The target is an archaeal dihydroneopterin aldolase: MKLNEIELKAKKYFFKDVTDRDRAIFEGAITLGAIFHQYVGTPIKNDLKILEALEKSIELTMSCQPYIEKVEAKIISSKLKSGEHSYDYSELKGENLVIKVVSKYGKVRVHSGIKYIPELDFPLMYIESIEE

The starting binder is a 121-residue nanobody: QWQLVESGGGLVQAGGSLRLSCTASGFASPPLLMAWYRQTAGNEREWVAFIAINGAAEYAKSVKGRFTISRDNAKNTVYLQMNSLKPEDTAVYYCATLGMPIETLILDLYWGQGTPVTVSS

The two are predicted to dock like this:
Amino acid sequence: MKLNEIELKAKKYFFKDVTDRDRAIFEGAITLGAIFHQYVGTPIKNDLKILEALEKSIELTMSCQPYIEKVEAKIISSKLKSGEHSYDYSELKGENLVIKVVSKYGKVRVHSGIKYIPELDFPLMYIESIEE
Amino acid sequence: QWQLVESGGGLVQAGGSLRLSCTASGFASPPLLMAWYRQTAGNEREWVAFIAINGAAEYAKSVKGRFTISRDNAKNTVYLQMNSLKPEDTAVYYCATLGMPIETLILDLYWGQGTPVTVSS
């Protein structure tokens, strides 16, 4: 169920020099990867209410991950195909996601996210800041 | 064919309680999000509460502390327990689900037919 007992037992499987900073980064990265791979490829209609519901689903579900304090999700609708009569859905792509995650382990907080970087033509996952 | 069946609406005096339920069928998997919205005459539908597949919930400020959303994934059913009802809560309440019908597998927001709730003073 809740993973406090598992975490206590799991700690020995981490390399001895892993710091709270390393762990906070690791846990944030797991969540970014989970969001990306769970939702990219989903056939979805380009409709404001549908996109808002999906944003909320991501935030509520992923904020419950171990060591995650907060998830903010925004889906950029301008990069989704406009609906036409014969087809009114698009597959969600990485470039449509703007994600912000705050992870915490011990006293360390890491702010990380997903954002499309036009200069790279790439939906970058990155660390924005670290608070020790 | 997918279906959302709402029940539990009706007439109640201020201060009273009602419990709404909505059962989803014809979806490939449990919906990612189930929700209650409400609509008063002349206004757009407004969200009331969301609940994600893992049970995490969020509420509109106007109902927080008075309403509780819950879901039973085995029955694909969402509930809205409405306590301390006020005349301002009078509306048609709509079940909504973010899900994928078996026939299309397109993620969309699907709506029930609505169930009226009237709170008299």
């Amino acid at each position: 169920m809740k993973l406090n007992e598992i975490e206590l037992k799991a700690k020995k499987y981490f390399f001895k020099d892993v710091t709270d900073r390393d762990r906070a980064i690791f846990e944030g990265a797991i969540t970014l990867g989970a969001i990306f791979h769970q939702y990219v490829g989903t056939p979805i209609k380009n409709d404001l209410k549908i996109l808002e519901a999906l944003e909320k689903s991501i935030e509520l579900t992923m904020s419950c991950q171990p060591y995650i304090e907060k998830v903010e999700a925004k889906i950029i609708s301008s990069k989704l195909k406009s609906g036409e009569h014969s087809y009114d859905y698009s597959e969600l792509k990485g470039e449509n996601l703007v994600i912000k995650v705050v992870s915490k382990y011990g006293k360390v907080r890491v702010h990380s996210g997903i954002k499309y970087i036009p200069e790279l033509d790439f939906p970058l996952m990155y660390i924005e800041s670290i608070e020790e | 064919q997918w279906q959302l069946v709402e029940s539990g609406g009706g007439l109640v005096q201020a201060g009273g309680s009602l419990r709404l339920s909505c059962t989803a069928s014809g979806f490939a998997s449990p919906p990612l999000l189930m929700a209650w919205y409400r609509q008063t005459a002349g206004n757009e539908r407004e969200w009331v509460a969301f609940i994600a597949i893992n049970g995490a919930a969020e509420y509109a400020k106007s109902v927080k502390g008075r309403f509780t959303i819950s879901r039973d994934n085995a029955k694909n059913t969402v509930y809205l327990q409405m306590n301390s009802l006020k005349p301002e809560d009078t509306a048609v309440y709509y079940c909504a689900t973010l899900g994928m019908p078996i026939e299309t597998l397109i993620l969309d927001l699907y709506w029930g037919q609505g169930t009226p709730v009237t709170v008299s003073s």

The site centers on a helical stretch of the target, where Ile50, Ala53, Leu54 and Leu60 offer nonpolar surface among Lys49, Lys56, Ser57 and Thr61. Nearby lie a strand, Thr42 to Ile44, and the loop residues Lys45 and Tyr89. The nanobody's CDR1 and CDR2 loops meet the helix, while CDR3 spans helix, strand and loops.

Numbering is sequential along each chain and follows no antibody scheme. Residues below are the binder's unless assigned to the target. Every structure and binding outcome here is computed, and none is measured.

The first step, leucine 32 to asparagine with phenylalanine 50 to glutamine, is likely a large setback. Leu32 in CDR1 only grazes the target's Tyr39, Leu54 and Ser57, while Phe50 in CDR2 rests against its Lys56. The variant has no reliable pose. Lysine has a long nonpolar stem, which an amide may cover less well than a hydrophobic side chain does.

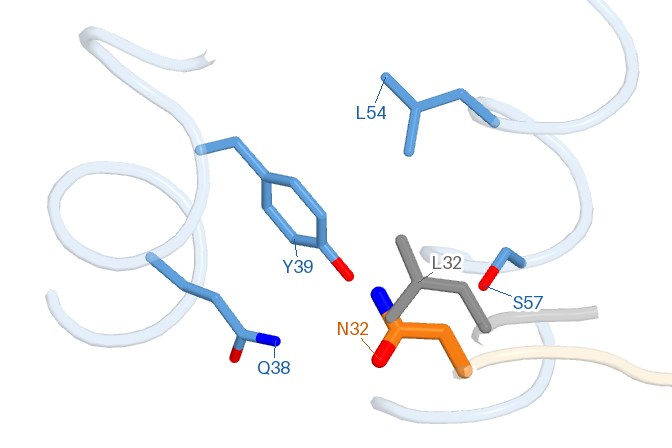
Leucine 32 to asparagine, with the old side chain gray, the new one orange, and the target's Gln38, Tyr39, Leu54 and Ser57 blue. The close-ups each come from a single predicted structure, whose polar contacts are dashed; the text counts only contacts that most of the models share.

The predicted effect of asparagine 54 to histidine with alanine 56 to tryptophan is sharply reduced engagement. Asn54 hydrogen-bonds to the backbone of the target's Thr61, and Ala56 sits against its Leu60. Both replacements are larger and may crowd CDR2 off the helix, though no dependable pose emerges to show it.

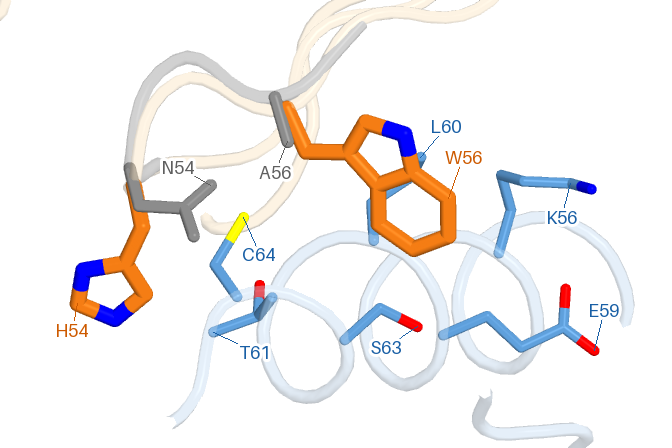
Asparagine 54 to histidine and alanine 56 to tryptophan, laid onto the earlier pose near the target's Leu60, Thr61 and Cys64.

With leucine 33 to alanine and leucine 98 to aspartate, the binder is expected to hold the target far less firmly. Both leucines touch the target's Ala53, with Leu33 also reaching its Ser57 and Leu98 its Leu54. The variant cannot be placed confidently, plausibly because it strips away nonpolar cover and brings a charge to the same patch.

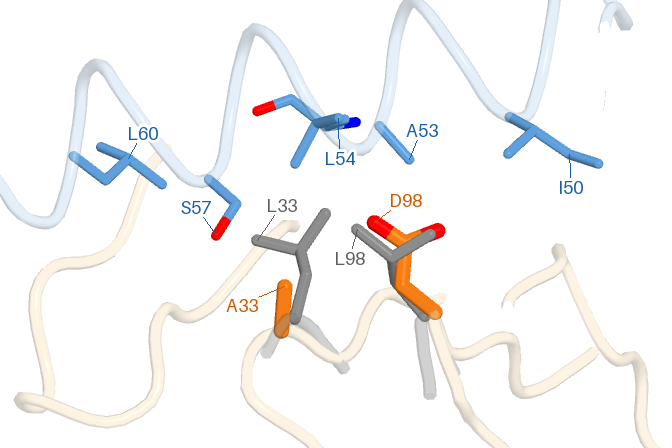
Leucine 33 to alanine and leucine 98 to aspartate, laid onto the earlier pose near the target's Ala53, Leu54 and Ser57.

Binding is next evaluated for leucine 32 to aspartate with leucine 109 to aspartate, a pair predicted to hurt it badly. Leu32 sits at the fringe of the interface, while Leu109 lies along the target's Lys49. Aspartate could in principle pair with that lysine, but no convincing complex forms, so nonpolar contact may matter more here.

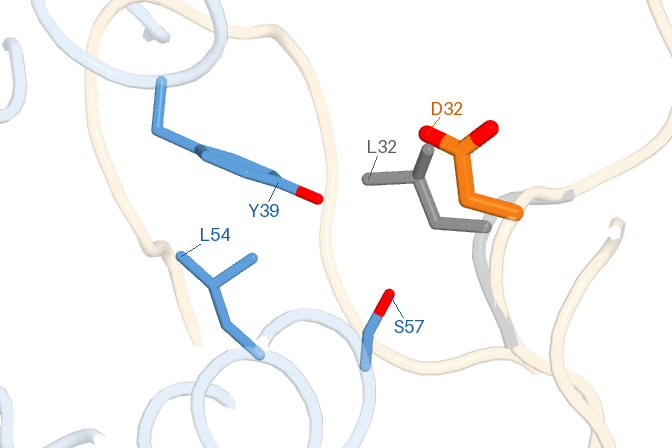
Leucine 32 to aspartate, laid onto the earlier pose beside the target's Tyr39, Leu54 and Ser57.

Changing alanine 56 to proline and leucine 107 to isoleucine yields a looser predicted binder. Leu107 nestles against the target's Thr42 and Leu54 and shares a backbone hydrogen bond with its Pro43. The new pose is uncertain. Isoleucine's branching near the backbone could disturb this fit, or proline could distort CDR2 at the target's Leu60.

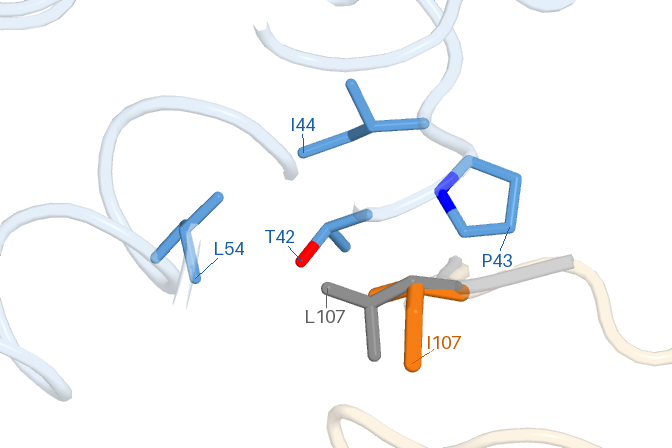
Leucine 107 to isoleucine beside the target's Thr42, Pro43, Ile44 and Leu54.

Phenylalanine 50 to glutamate with leucine 109 to phenylalanine is likely a major setback. The original residues lean on the target's Lys56 and Lys49, respectively, and the variant finds no trustworthy pose. Offering Lys56 an opposite charge is apparently not enough to rescue this pair. The starting design remains the current lead.

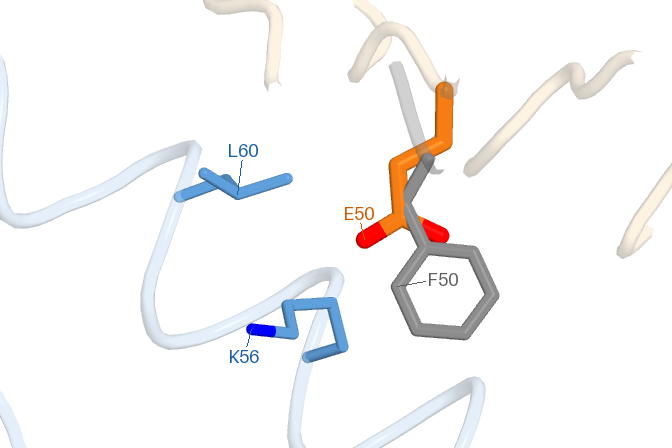
Phenylalanine 50 to glutamate beside the target's Lys56 and Leu60.

For glutamate 58 to threonine with aspartate 108 to glutamate, modelled engagement is improved. Position 58 gives up a salt bridge to the target's Lys56 and settles against its Leu60, which may suit threonine's methyl group. Glu108 keeps the salt bridge to the target's Lys45 and the contact with its Ile50, and the longer side chain now also lies along that lysine. Framework Trp111 gains contact with the target's Lys49. Both substitutions enter the current lead.

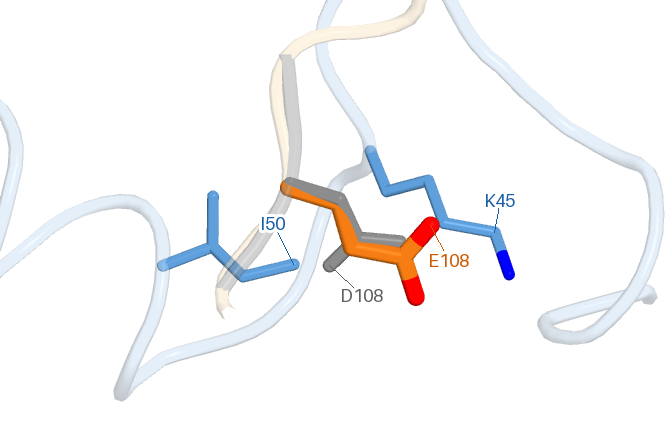
Aspartate 108 to glutamate beside the target's Lys45 and Ile50.

With glycine 99 to alanine and leucine 105 to glycine, the binder is predicted to hold the target more firmly. Position 99 makes no lasting contact with the target before or after, and position 105 still only brushes the target's Pro43. Neighboring Ile106, however, gains contact with the target's Pro43 and Ile44, suggesting that CDR3 settles closer to the strand. Both substitutions carry forward.

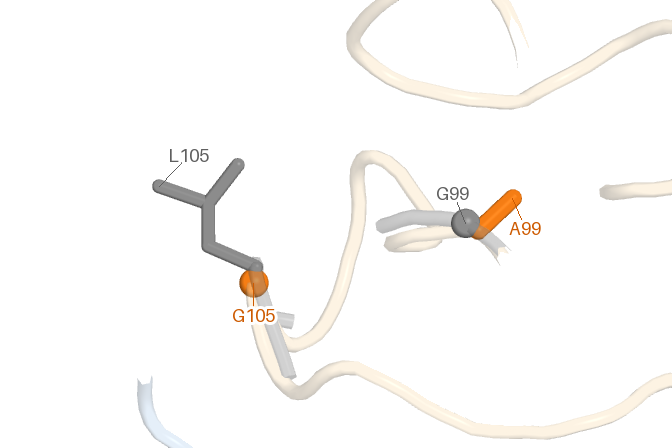
Glycine 99 to alanine and leucine 105 to glycine, with no target residue close enough to draw.

Next comes alanine 52 to isoleucine with leucine 109 to phenylalanine, which greatly hurts computed binding. Ala52 meets the target's Leu60, and Leu109 now touches its Lys49 and Ile50. No reliable pose remains, perhaps because one or both positions lack room for extra bulk.

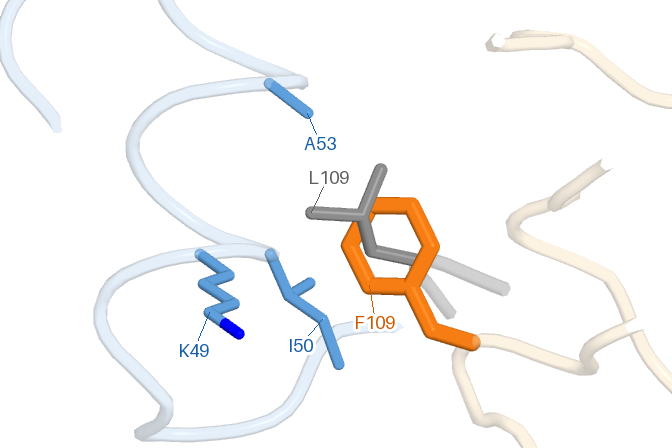
Leucine 109 to phenylalanine beside the target's Lys49, Ile50 and Ala53.

Leucine 98 to tryptophan with isoleucine 106 to tryptophan, applied to the current lead, yields a much looser predicted binder. Leu98 fits against the target's Ala53 and Leu54, and Ile106 against its Pro43, Ile44 and Tyr89. The variant cannot be placed with confidence. Tryptophan is also hydrophobic, so its size is the likelier difficulty.

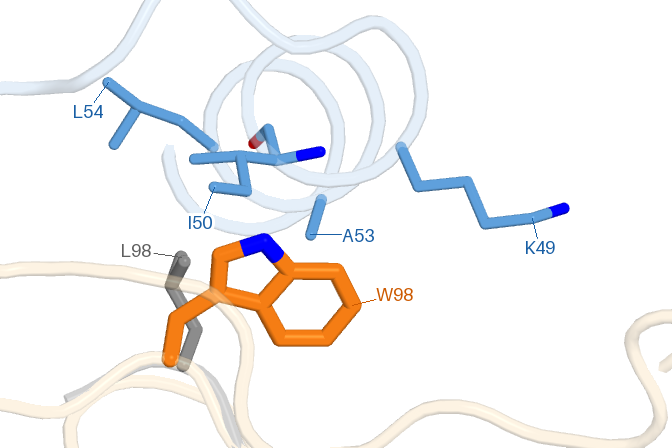
Leucine 98 to tryptophan, laid onto the earlier pose near the target's Lys49, Ile50, Ala53 and Leu54.

Proline 101 to serine with isoleucine 106 to valine is likely an improvement. Neither residue at 101 makes steady contact with the target. The smaller Val106 keeps the target's Pro43, Ile44 and Tyr89 and adds its Lys45. Meanwhile, Leu32 loses a backbone hydrogen bond to the target's Ser57 and Glu108 leaves its Ile50, so contacts explain the gain only partly. This variant becomes the current lead.

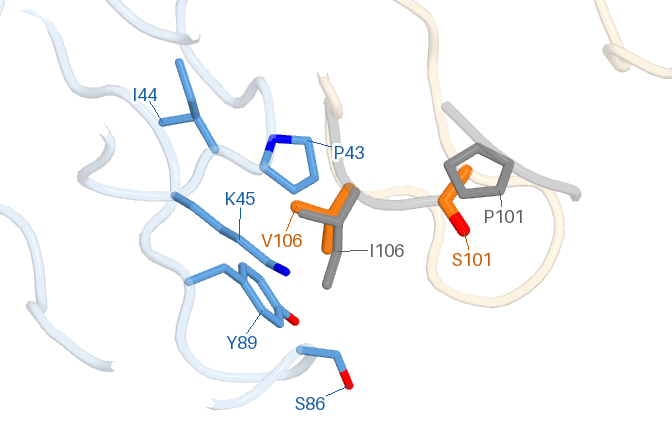
Proline 101 to serine and isoleucine 106 to valine, with the target's Pro43, Ile44, Lys45 and Tyr89.

After leucine 32 to valine and alanine 52 to arginine, predicted engagement falls far below that of the current lead. Leu32 only skims the target's Ser57, whereas Ala52 sits directly against its Leu60. The variant has no dependable pose. A long, positively charged arginine may fit poorly on that nonpolar spot, although valine could share the blame.

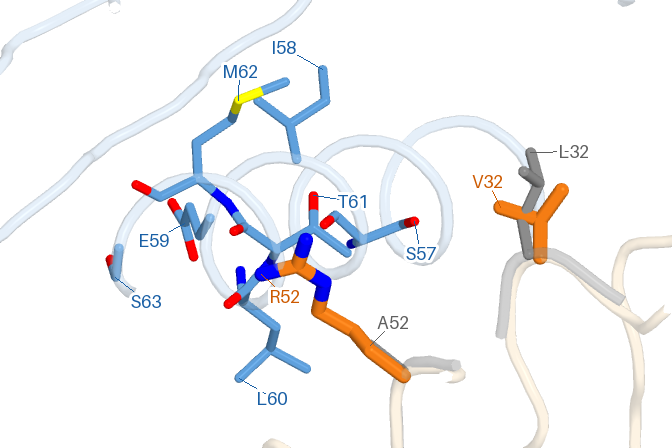
Leucine 32 to valine and alanine 52 to arginine, laid onto the earlier pose near the target's Ser57, Leu60 and Thr61.

With alanine 56 to serine and glutamate 108 to aspartate, the binder is expected to hold the target about as firmly, and the current lead stays in place. Serine is small and still meets the target's Leu60, and aspartate keeps both packing and salt bridge with its Lys45. Either acid seems to serve at 108.

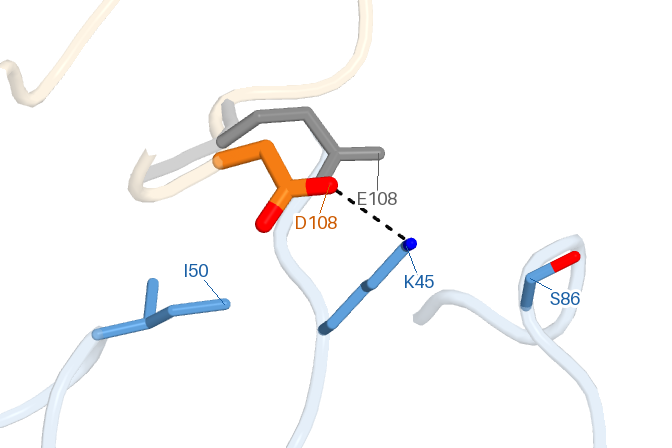
Glutamate 108 to aspartate beside the target's Lys45, Ile50 and Ser86.

Binding is then evaluated for phenylalanine 50 to tryptophan with leucine 107 to phenylalanine, a pair predicted to hurt it. Trp50 still rests on the target's Lys56. Phe107 keeps the contact with the target's Thr42 and the backbone hydrogen bond to its Pro43, but loses its Leu54. Elsewhere, Trp111 leaves the target's Lys49, while Asn54 regains a hydrogen bond to the backbone of its Thr61. The larger side chains may shift the binder at a net cost in packing.

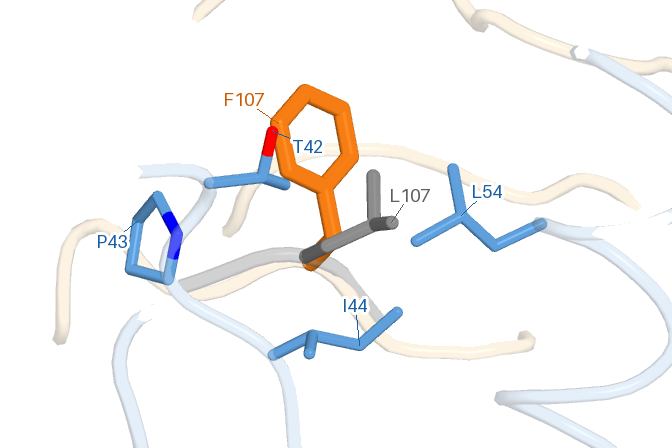
Leucine 107 to phenylalanine beside the target's Thr42, Pro43, Ile44 and Leu54.

Leucine 32 to isoleucine with phenylalanine 50 to leucine yields a binder predicted to be roughly equivalent to the current lead. Ile32 still only grazes the target's Ser57, Leu50 keeps the contact with its Lys56, and framework Trp47 now joins in against that lysine. Position 50 therefore appears to manage without an aromatic ring when it stays nonpolar. Neither substitution is carried forward.

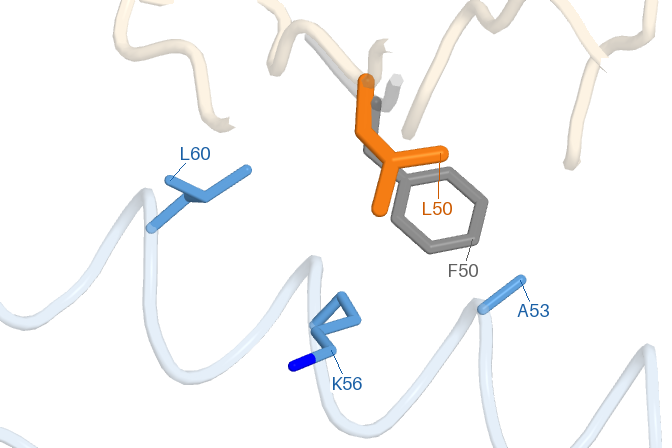
Phenylalanine 50 to leucine beside the target's Ala53, Lys56 and Leu60.

The best design overall carries glutamate 58 to threonine, glycine 99 to alanine, proline 101 to serine, leucine 105 to glycine, isoleucine 106 to valine and aspartate 108 to glutamate. It is predicted to bind far better than the starting nanobody, and its interface is modelled with confidence.

Its sequence is: QWQLVESGGGLVQAGGSLRLSCTASGFASPPLLMAWYRQTAGNEREWVAFIAINGAATYAKSVKGRFTISRDNAKNTVYLQMNSLKPEDTAVYYCATLAMSIETGVLELYWGQGTPVTVSS

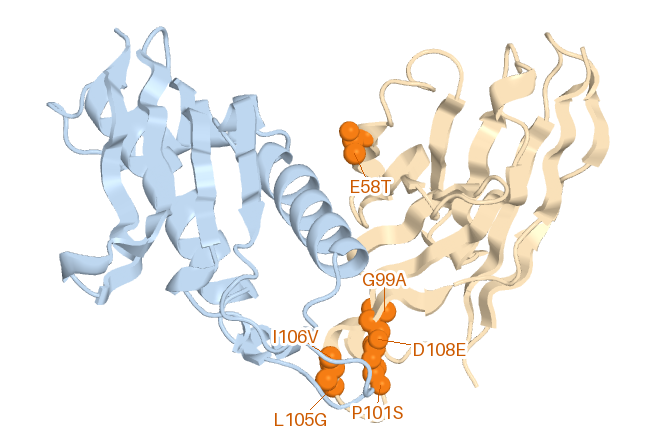
The whole final complex, with the target pale blue, the binder pale orange and the side chains that differ from the start as orange spheres.

Against this target, the predictions favor closely fitted nonpolar side chains of modest size, though the paired substitutions leave each position's role an inference. Leu33, Leu98 and Leu107 cover the target's Ala53 and Leu54, and Leu107 also ties the backbone to its Pro43. Val106 fits against the strand and the target's Tyr89. The target's Lys49 and Lys56 seem to want hydrophobic cover, from Leu109 and Trp111 for the former and phenylalanine or leucine at 50 for the latter.

Around the target's Leu60, the predictions favor small residues: alanine at 52, alanine or serine at 56, and threonine at 58, with Asn54 beside its Thr61. An acid at 108 pairs with the target's Lys45, framework Glu44 forms a salt bridge with its Lys49, and Trp47 hydrogen-bonds to its Glu52. The predictions disfavor designs that add bulk at 52, 56, 98, 106 or 109, replace leucine at 33 or 107, or put polar or charged groups at 32, 50, 98 or 109.